# Designing an antibody Fv against a putative pterin-4-alpha-carbinolamine dehydratase

The target is a putative pterin-4-alpha-carbinolamine dehydratase from Chloroflexota.

Target sequence: MTSVPLTDVEIASALNDLPGWERDGDALTRTVTFDAYLAGAAFASAVGVLAEGLGHHPDLYIGYKKVTVRFNTHDAGGKITAKDVAAARAVNALRVSQANSELTSTRIPRTIGPRLSDLLC

Starting heavy and light chains, each numbered sequentially: VH: EVQLVESGGGLVQPGGSLKLSCAASGFTFSDHRMHWVRQASGKGLEWVGRIESKYNGYATAYAASMRGRLTISRDDSKNTAFLQMNSLKSDDTAMYYCVIDAGVPLDQWGQGTLVTVSS VL: DIVMTQSPLSLSVTPGEPASISCRSSQSSLYPPLSGLLEWYLQKPGQSPQPLIYLVSDRASGVPDRFSGSGSGTDFTLKIIRVEAEDAGTYYCMQRGPFSNTFGQGTRLEIK

The predicted pose of the binder on its target:
């Protein structure tokens, strides 16, 4: 619990259990690539919805067929805390279309569509 | 050491009002989303509402059954969260807990303060 | 608001035997990315609740590895491989949403 900054040793240990994540200075980052731009946009939107449930929000960088998710804790002077580690685990647990697959211009789940329309518009 | 101490409970008549407090210590209170959860005697836990940290604009959210009667607020300079309850009904009788959110899970719970709504 | 339904509502288990508690969400639904924000809490007699599991399957700090969580979508399970006396209490699942959170009704675990 708490926004106490993690030590370098604690961060390294946490990263062992966070496949795809790496330390970028005082942040945890993960970059995911996609076969289509829309897959990246859908993933970024799903991360945003997840972040709202967590109450902890990343920076999202939507590039051409890639998305970078970046967590740090502003309350802790922009450092990495246990909140960032938990958020990264939550992103890895997402059950949306995988990178390189099931992208959704043909298969947007009905339950995402109406709510995304409400949030994005 | 993290501590959460609720206070302000007591006996109140139906239709009355009560303001509960949650005094926090041992952590940076302003950094955390805070929740209120209640439990009637012999019953289950019921989520009441939450208030965001300052970095999320102190936004509040409430269980559907609670909207319009409850207001959650906080004073970060006093490390205190509040639950204002109005138009109290007998089925509001419960132990009220304040809870610190770690992002996940709901990490630290206070001991609770008892609210009894009875004529 | 989501409805969370637990089953069974009560069970009595001999020490050393397994226990299993299920939790079903009414939310299949508008917020699929949030389905993984599923948590389990234990309230021991006379105590405040304490976290057990978050993110469906991750153990909270200090929780022994005999506790495990699983599930996806709307169906989730908490298992205790070998129940011990100190496991007595009421177990609650909770689902986070963007605008509210919902506890299940609770499952009381008694030790024979």
């Amino acid at each position: 619990m708490t926004s106490v900054p993690l030590t370098d040793v604690e961060i390294a240990s946490a990263l062992n259990d966070l496949p795809g994540w790496e330390r970028d200075g005082d942040a945890l980052t993960r970059t995911v690539t996609f076969d289509a731009y829309l897959a990246g946009a859908a993933f970024a939107s799903a991360v945003g919805v997840l972040a709202e449930g967590l109450g902890h929000h990343p920076d999202l960088y939507i590039g051409y067929k890639k998305v970078t998710v970046r967590f740090n804790t502003h309350d802790a002077g922009g450092k990495i805390t246990a909140k960032d580690v938990a958020a990264a685990r939550a992103v890895n647990a997402l059950r949306v279309s995988q990178a390189n697959s099931e992208l959704t211009s043909t298969r947007i789940p009905r339950t995402i569509g109406p709510r995304l329309s409400d949030l994005l518009c | 050491e993290v501590q959460l101490v609720e206070s302000g409970g007591g006996l109140v008549q139906p239709g009355g009002s009560l303001k509960l407090s949650c005094a926090a210590s041992g952590f940076t209170f302003s950094d955390h989303r805070m929740h209120w959860v209640r439990q009637a005697s012999g019953k289950g836990l019921e989520w009441v509402g939450r208030i965001e940290s300052k970095y999320n604009g102190y936004a509040t959210a409430y269980a559907a059954s609670m909207r319009g009667r409850l207001t959650i607020s906080r004073d970060d300079s006093k490390n205190t969260a509040f639950l204002q309850m109005n138009s109290l009904k007998s089925d509001d009788t419960a132990m009220y807990y304040c809870v610190i959110d770690a992002g996940v899970p709901l990490d630290q719970w206070g001991q609770g303060t008892l609210v009894t709504v009875s004529s | 608001d989501i409805v969370m339904t637990q089953s069974p509502l009560s069970l009595s288990v001999t020490p050393g035997e397994p226990a299993s508690i299920s939790c079903r969400s009414s939310q299949s639904s508008l917020y699929p990315p949030l389905s993984g924000l599923l948590e389990w809490y234990l309230q021991k007699p006379g105590q405040s609740p304490q976290p057990l599991i978050y993110l469906v399957s991750d153990r909270a700090s200090g929780v022994p590895d005999r506790f495990s969580g699983s599930g996806s979508g709307t169906d989730f399970t908490l298992k205790i491989i070998r129940v011990e006396a100190e496991d007595a209490g009421t177990y609650y699942c909770m689902q986070r949403g963007p605008f509210s959170n919902t506890f299940g009704q609770g499952t009381r675990l008694e030790i024979k």

All structures and binding outcomes here are computed predictions, with no affinity measurements behind them.

## Heavy H32E/I100R

Problem: What does heavy H32E/I100R, in CDR-H1 and CDR-H3, do to the starting design?

Solution: It is strongly favored by the calculation and becomes the parent. Heavy H32 rests against target M1 and T2, whereas E32, in a shifted pose, forms a salt bridge with target K83. Heavy R100 gives up the isoleucine's contact with target M1 and finds no lasting partner. The new charge pair is a plausible source of the gain, but neither replacement is tested alone.

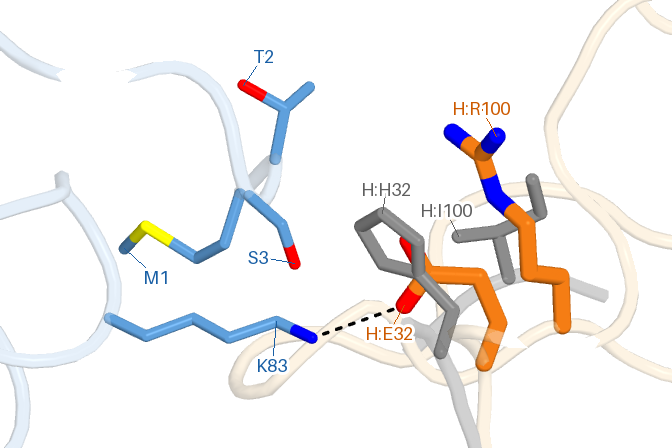
Heavy H32E/I100R near target M1, T2, S3 and K83, with old side chains gray, new ones orange and target residues blue. Each close-up shows one of several predicted models, with close polar atoms joined by dashes; only those that persist from model to model count as bonds in the text.

## Light G36V

Problem: How does light G36V fare in CDR-L1?

Solution: It underperforms in silico, so the parent stays. The glycine only grazes target A93, while valine lies against both A93 and L94. However, the pose moves, separating light L55 from target A86 and light P98 from target V49. Those losses may outweigh the added hydrophobic contact.

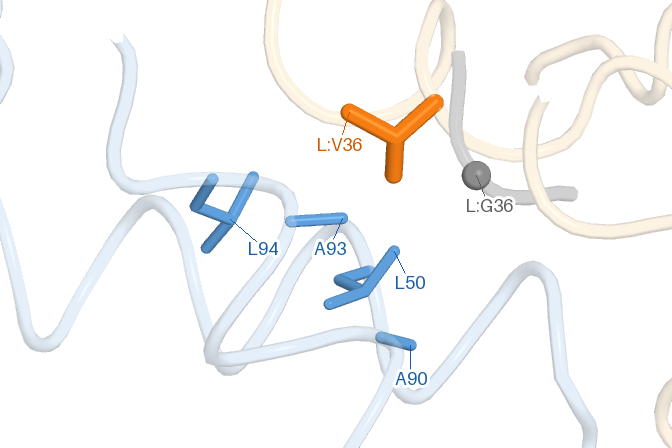
Light G36V beside target L50, A90, A93 and L94.

## Light S28N/L55Q

Problem: What follows from light S28N/L55Q, in CDR-L1 and CDR-L2?

Solution: The pair is predicted to be deleterious and is dropped. Light position 28 makes no persistent contact either way. Light L55 lies against target A86, R89 and A90; glutamine loses A90 but hydrogen bonds to R89 and the A86 backbone. These bonds may not repay the cost of taking a polar group out of water.

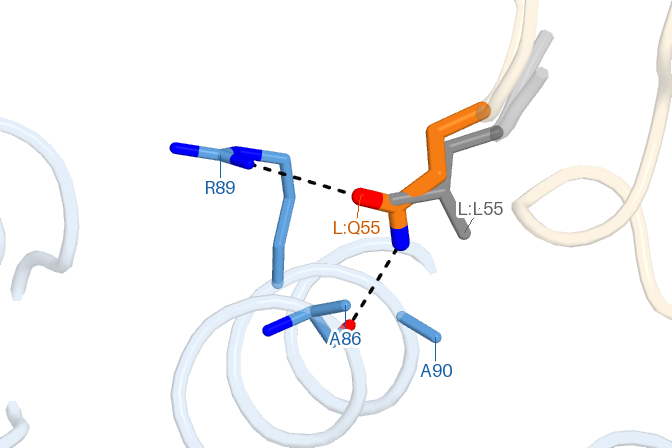
Light L55Q with target A86, R89 and A90.

## Light S29D/G97L

Problem: Does light S29D/G97L, in CDR-L1 and CDR-L3, change predicted binding?

Solution: The calculation disfavors it, and the parent is kept. Neither serine nor aspartate at light 29 engages the target, and leucine at light 97 only brushes target G53, as glycine does. The pose shifts and light Y31 leaves target V49, so the larger side chains bring no evident compensation.

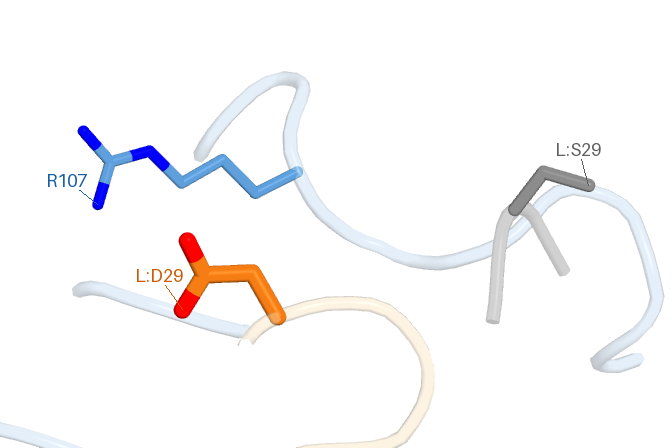
Light S29D near target R107, with the old binder laid onto the new pose.

## Heavy D107Y and light S28R/G36R/Y54V

Problem: What happens when heavy D107Y joins light S28R/G36R/Y54V?

Solution: This design is predicted to destabilize the complex greatly and is discarded. Heavy Y107 gains contact with target T2, but the light framework replacement Y54V loses target M1, and both new arginines merely skim the surface. In the altered pose, heavy E32 loses its salt bridge to target K83, and heavy R33 its hydrogen bond to the target E52 backbone. No single replacement can be blamed.

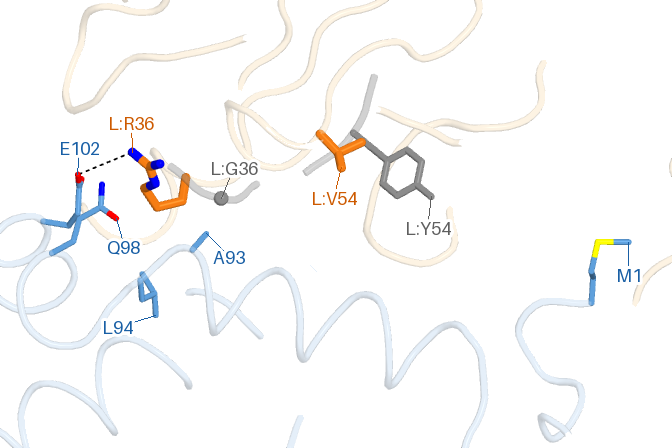
Light G36R/Y54V with target M1, A93, L94, Q98 and E102.

## Heavy S53K

Problem: What is the effect of heavy S53K in CDR-H2?

Solution: It is predicted to be beneficial and becomes the parent. The serine has no regular partner, but the long, positive lysine forms a salt bridge with target D75. That attraction apparently outweighs having the like charge of target K83 nearby. Heavy R33 also settles against target G55, and light P32 against target A46.

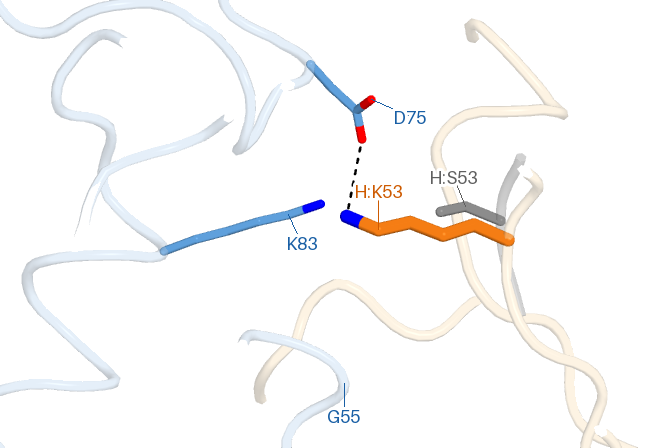
Heavy S53K among target G55, D75 and K83.

## Heavy D31S/P105I

Problem: How does heavy D31S/P105I, in CDR-H1 and CDR-H3, compare with the parent?

Solution: It is predicted to be neutral and is not adopted. Heavy S31 keeps the aspartate's contact with target D75 without the repelling charge, and adds a backbone hydrogen bond to target K83. Heavy position 105 stays out of contact. Losses elsewhere, including heavy R33's contacts with target L54 and G55, may cancel any benefit.

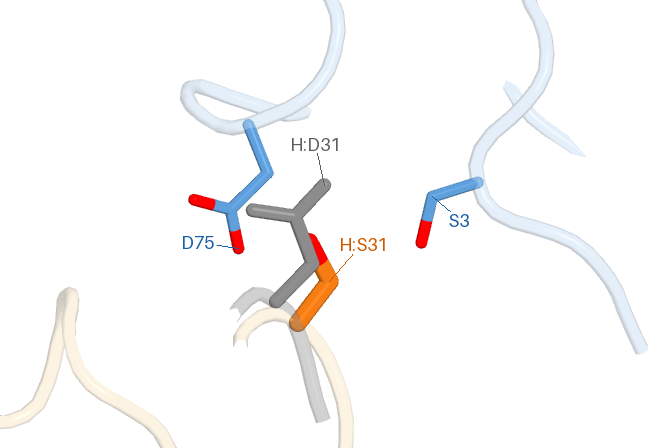
Heavy D31S next to target S3 and D75.

## Heavy Y55D/R100Q

Problem: What does the calculation make of heavy Y55D/R100Q, in CDR-H2 and CDR-H3?

Solution: The result is about neutral, and the parent stands. Heavy Y55 leans on target H74, whereas aspartate puts a negative charge near target D75. Heavy Q100 loses the arginine's faint touch on target M1. The salt bridges from heavy E32 and K53 disappear, while heavy D107 gains a hydrogen bond to the target M1 backbone. These contacts do not explain the even outcome.

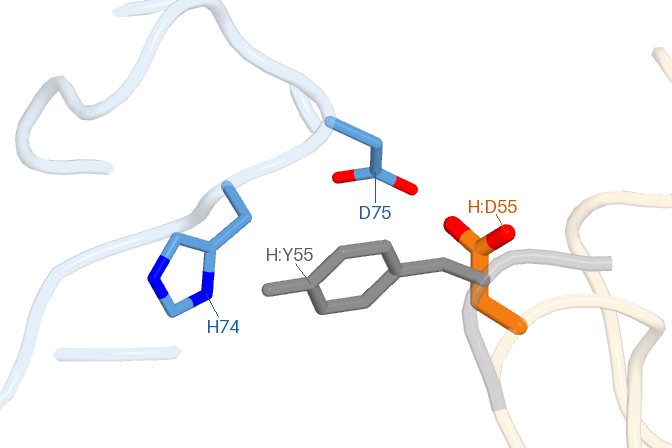
Heavy Y55D with target H74 and D75.

## Light P33D/L55Y

Problem: Where does light P33D/L55Y, in CDR-L1 and CDR-L2, lead?

Solution: It is strongly disfavored by the calculation and set aside. Light D33, like the proline, hardly reaches target L94. Light L55 contacts target A86 and R89; in the shifted pose, tyrosine covers target L54, A86 and A90 and hydrogen bonds to the A86 backbone. The added contacts do not account for the decline, though a charge near the hydrophobic surface could be costly.

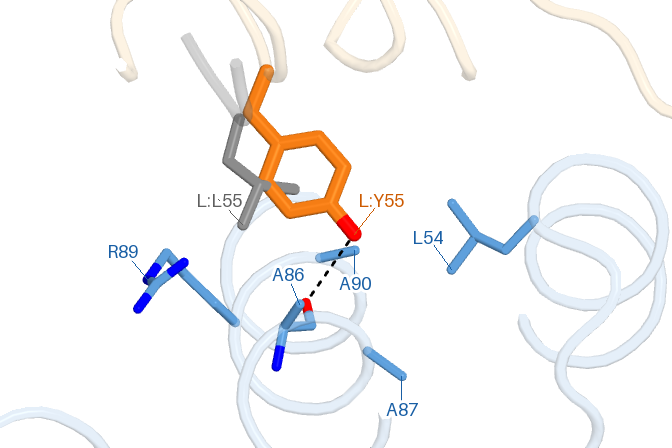
Light L55Y with target L54, A86, A87, R89 and A90.

## Heavy D31S and light Y31N/P33A/G36V

Problem: What comes of combining heavy D31S with light Y31N/P33A/G36V in CDR-L1?

Solution: The combination outperforms in silico and is carried forward as the parent. Heavy S31 again removes the repulsion with target D75 and bonds through the backbone to target K83. Light N31 retains little of the tyrosine's contact with target V49, but light A33 now sits against V49 and L50, which the proline does not. Light V36 nestles among target L50, A90, A93 and L94, and the new pose lets heavy E32 hydrogen bond to target T2 and S3.

Light G36V alone was disfavored in an earlier parent, so its value seems to depend on context. Smaller neighbors may let it seat more fully, although this design cannot divide the credit.

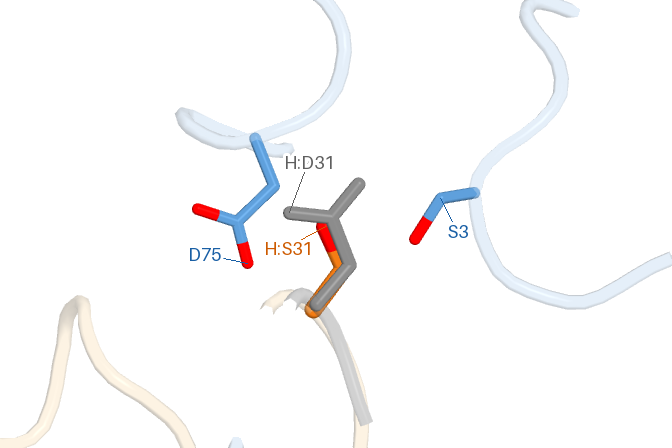
Heavy D31S alongside target S3 and D75.

## Light L37K

Problem: How does the complex respond to light L37K in CDR-L1?

Solution: It is predicted to be severely destabilized, and leucine stays. Light L37 touches target L50 and L54, while lysine keeps only L50. Neighboring light V36 also loses target L50 and A90. A charged group is probably a poor match for this leucine-rich patch.

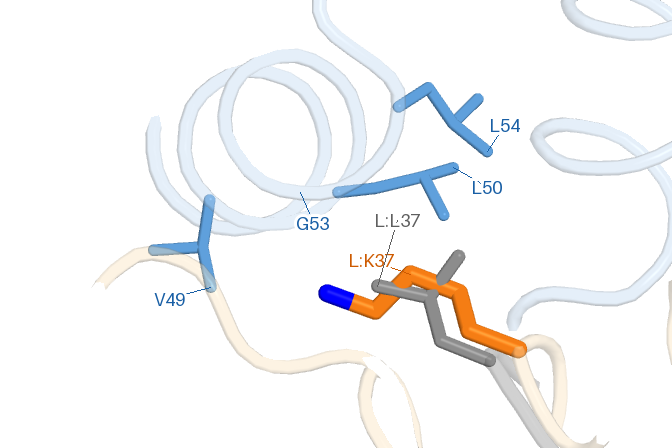
Light L37K facing target V49, L50, G53 and L54.

## Heavy E32D and light G97F

Problem: What results from heavy E32D together with light G97F?

Solution: The design underperforms in silico and is not kept. Heavy D32 preserves the salt bridge with target K83 but loses the hydrogen bonds to target T2 and S3, perhaps because it is one carbon shorter. Light F97 gets no more than the glycine's passing contact with target G53, and light R96 no longer lies against that residue. Either replacement could contribute.

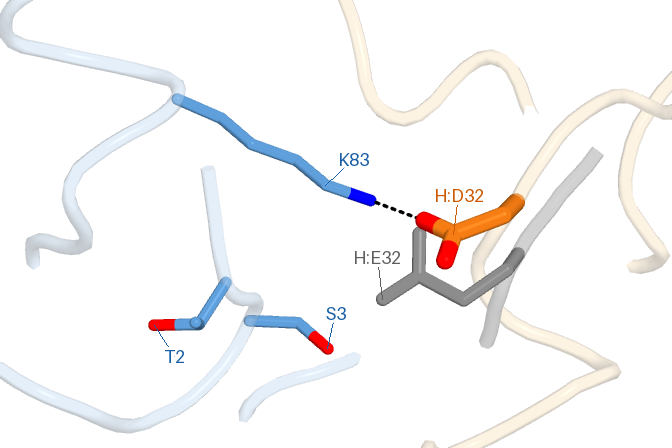
Heavy E32D with target T2, S3 and K83.

## Light N31S/V36S/R96H/P98Y

Problem: How does light N31S/V36S/R96H/P98Y, spanning CDR-L1 and CDR-L3, perform?

Solution: It is predicted to be deleterious, leaving the parent in place. Light 31 stays marginal, while the other positions loosen. Light S36 only skims the hydrophobic patch that valine occupies. Light H96 loses the arginine's hydrogen bond to the target G53 backbone and its contact with target L54. Light Y98, despite its size, fits less closely than proline against target V49 and E52.

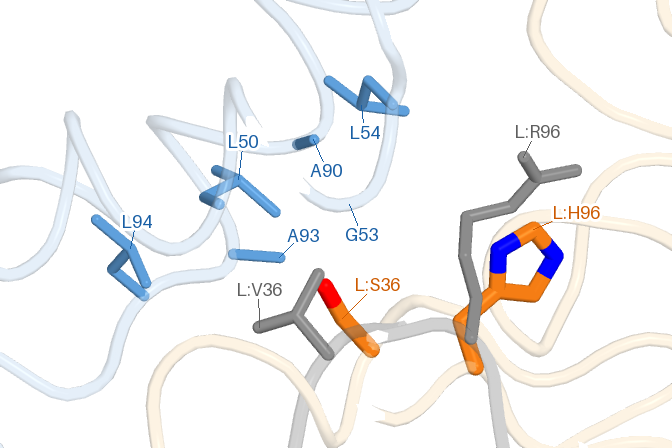
Light V36S/R96H with target L50, G53, L54, A90, A93 and L94.

## Light L37F

Problem: What does light L37F do in CDR-L1?

Solution: It is disfavored by the calculation, so leucine remains. Phenylalanine keeps target L50 and L54 and adds G53, but light V36 loses target A90, light R96 loosens against target G53, and heavy R33 trades its backbone partner from target E52 to L54. The ring may crowd its neighbors. Lysine's larger penalty suggests that nonpolar character matters here, with shape counting too.

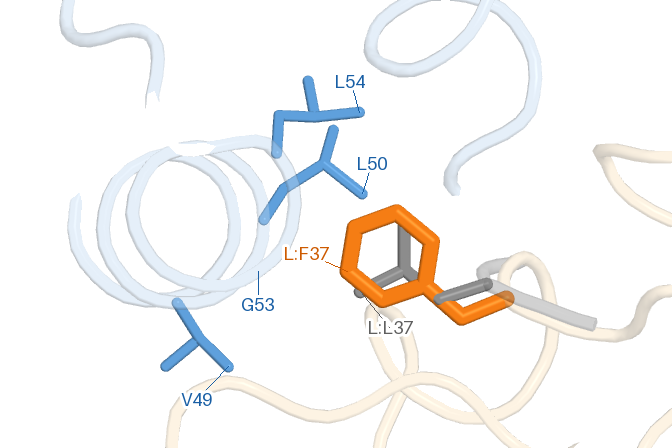
Light L37F against target V49, L50, G53 and L54.

## Heavy G103L/V104Y/D107L and light P98N

Problem: What is predicted for heavy G103L/V104Y/D107L in CDR-H3 with light P98N?

Solution: The set is predicted to destabilize the complex and is dropped. Heavy L103 reaches target L54, H56, K83 and A86, where glycine just grazes L54. Heavy Y104 exchanges the valine's contact with target L54 for A86, and heavy L107 loses a faint touch on target T2. Light N98 gives up most of the proline's contact with target V49 and E52. The added bulk may disturb more than it contributes.

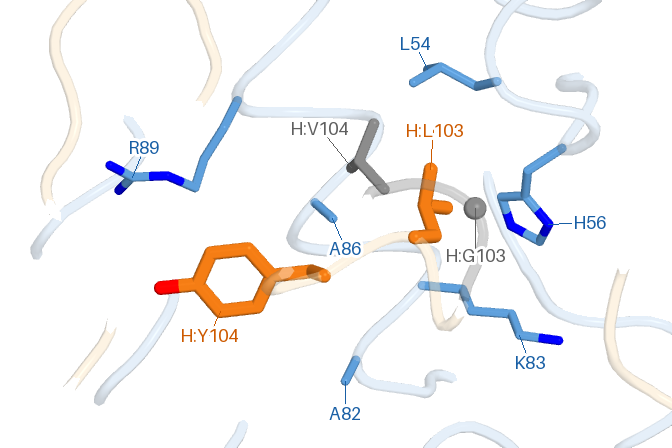
Heavy G103L/V104Y with target L54, H56, A82, K83, A86 and R89.

## Heavy E32Y/R33A/Y55A/D107N

Problem: How does heavy E32Y/R33A/Y55A/D107N, across the heavy CDRs, fare?

Solution: It underperforms in silico by a wide margin and is discarded. As the pose shifts, heavy Y32 engages target M1 in place of the glutamate's bonds to target T2, S3 and K83. Heavy A33 loses the arginine's hydrogen bonds to the backbone of target E52 and G53. Heavy A55 contacts target D75 rather than H74, and heavy N107 stays peripheral. Dismantling the CDR-H1 polar network is a likely cause.

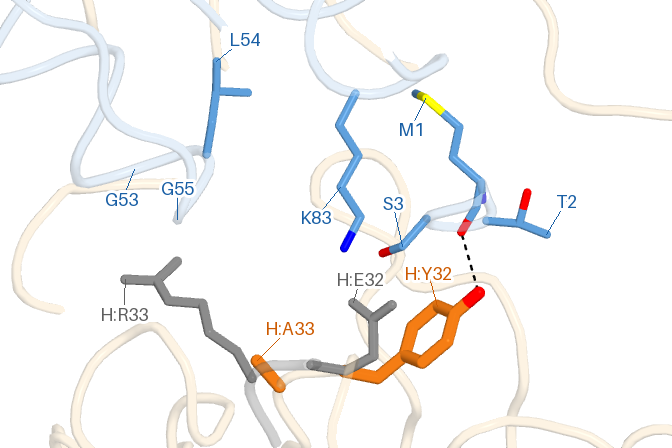
Heavy E32Y/R33A with target M1, T2, S3, G53, L54, G55 and K83.

## Heavy G103D and light S29V

Problem: What is the outcome of heavy G103D with light S29V?

Solution: The pair is predicted to be strongly deleterious, and the parent is retained. Unlike the glycine, heavy D103 presses against target K83, but it forms no salt bridge. Light V29 loses the serine's slight contact with target D118. Heavy K53 also loses its salt bridge with target D75, and light L55 leaves target R89. An unpaired charge or lost glycine flexibility could be responsible.

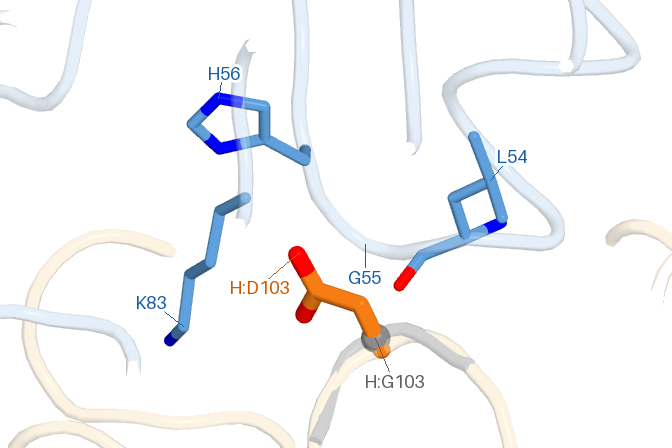
Heavy G103D near target L54, G55, H56 and K83.

## The final design

The best design carries heavy D31S/H32E/S53K/I100R and light Y31N/P33A/G36V. The calculation favors it strongly over the start, and its interface is modelled with confidence.

Final sequences: VH: EVQLVESGGGLVQPGGSLKLSCAASGFTFSSERMHWVRQASGKGLEWVGRIEKKYNGYATAYAASMRGRLTISRDDSKNTAFLQMNSLKSDDTAMYYCVRDAGVPLDQWGQGTLVTVSS VL: DIVMTQSPLSLSVTPGEPASISCRSSQSSLNPALSVLLEWYLQKPGQSPQPLIYLVSDRASGVPDRFSGSGSGTDFTLKIIRVEAEDAGTYYCMQRGPFSNTFGQGTRLEIK

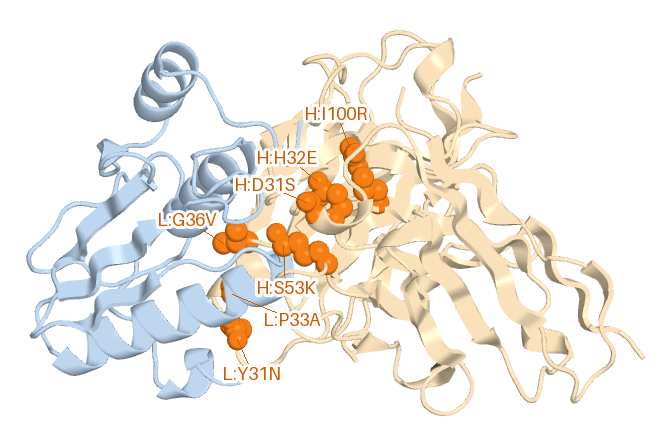
The whole final complex, with the target pale blue, the binder pale orange and side chains that differ from the start as orange spheres.

## What this target wants

On the heavy chain, the predictions favor polar partners: glutamate at 32 for target K83, T2 and S3, lysine at 53 for target D75, and arginine at 33 for the backbone of target E52 and G53. Of these, only heavy S53K is tested alone. Uncharged heavy S31 suits the neighborhood of target D75, though no benefit is isolated, and heavy V104 covers target L54.

On the light chain, they favor compact nonpolar residues against the target's helices. Light A33, V36, L37, L55 and P98 together cover target V49, L50, L54, A90, A93 and L94, with V36 favored only alongside other replacements. Light R96 bonds to the target G53 backbone, and light D58 pairs with target R89.

The predictions argue against a lysine or phenylalanine at light 37. Less directly, since other replacements accompany them, they also discourage replacing light L55, shortening heavy E32, or enlarging the glycines at heavy 103 and light 97. Extra contacts often fail to improve a design here, especially when existing ones are displaced.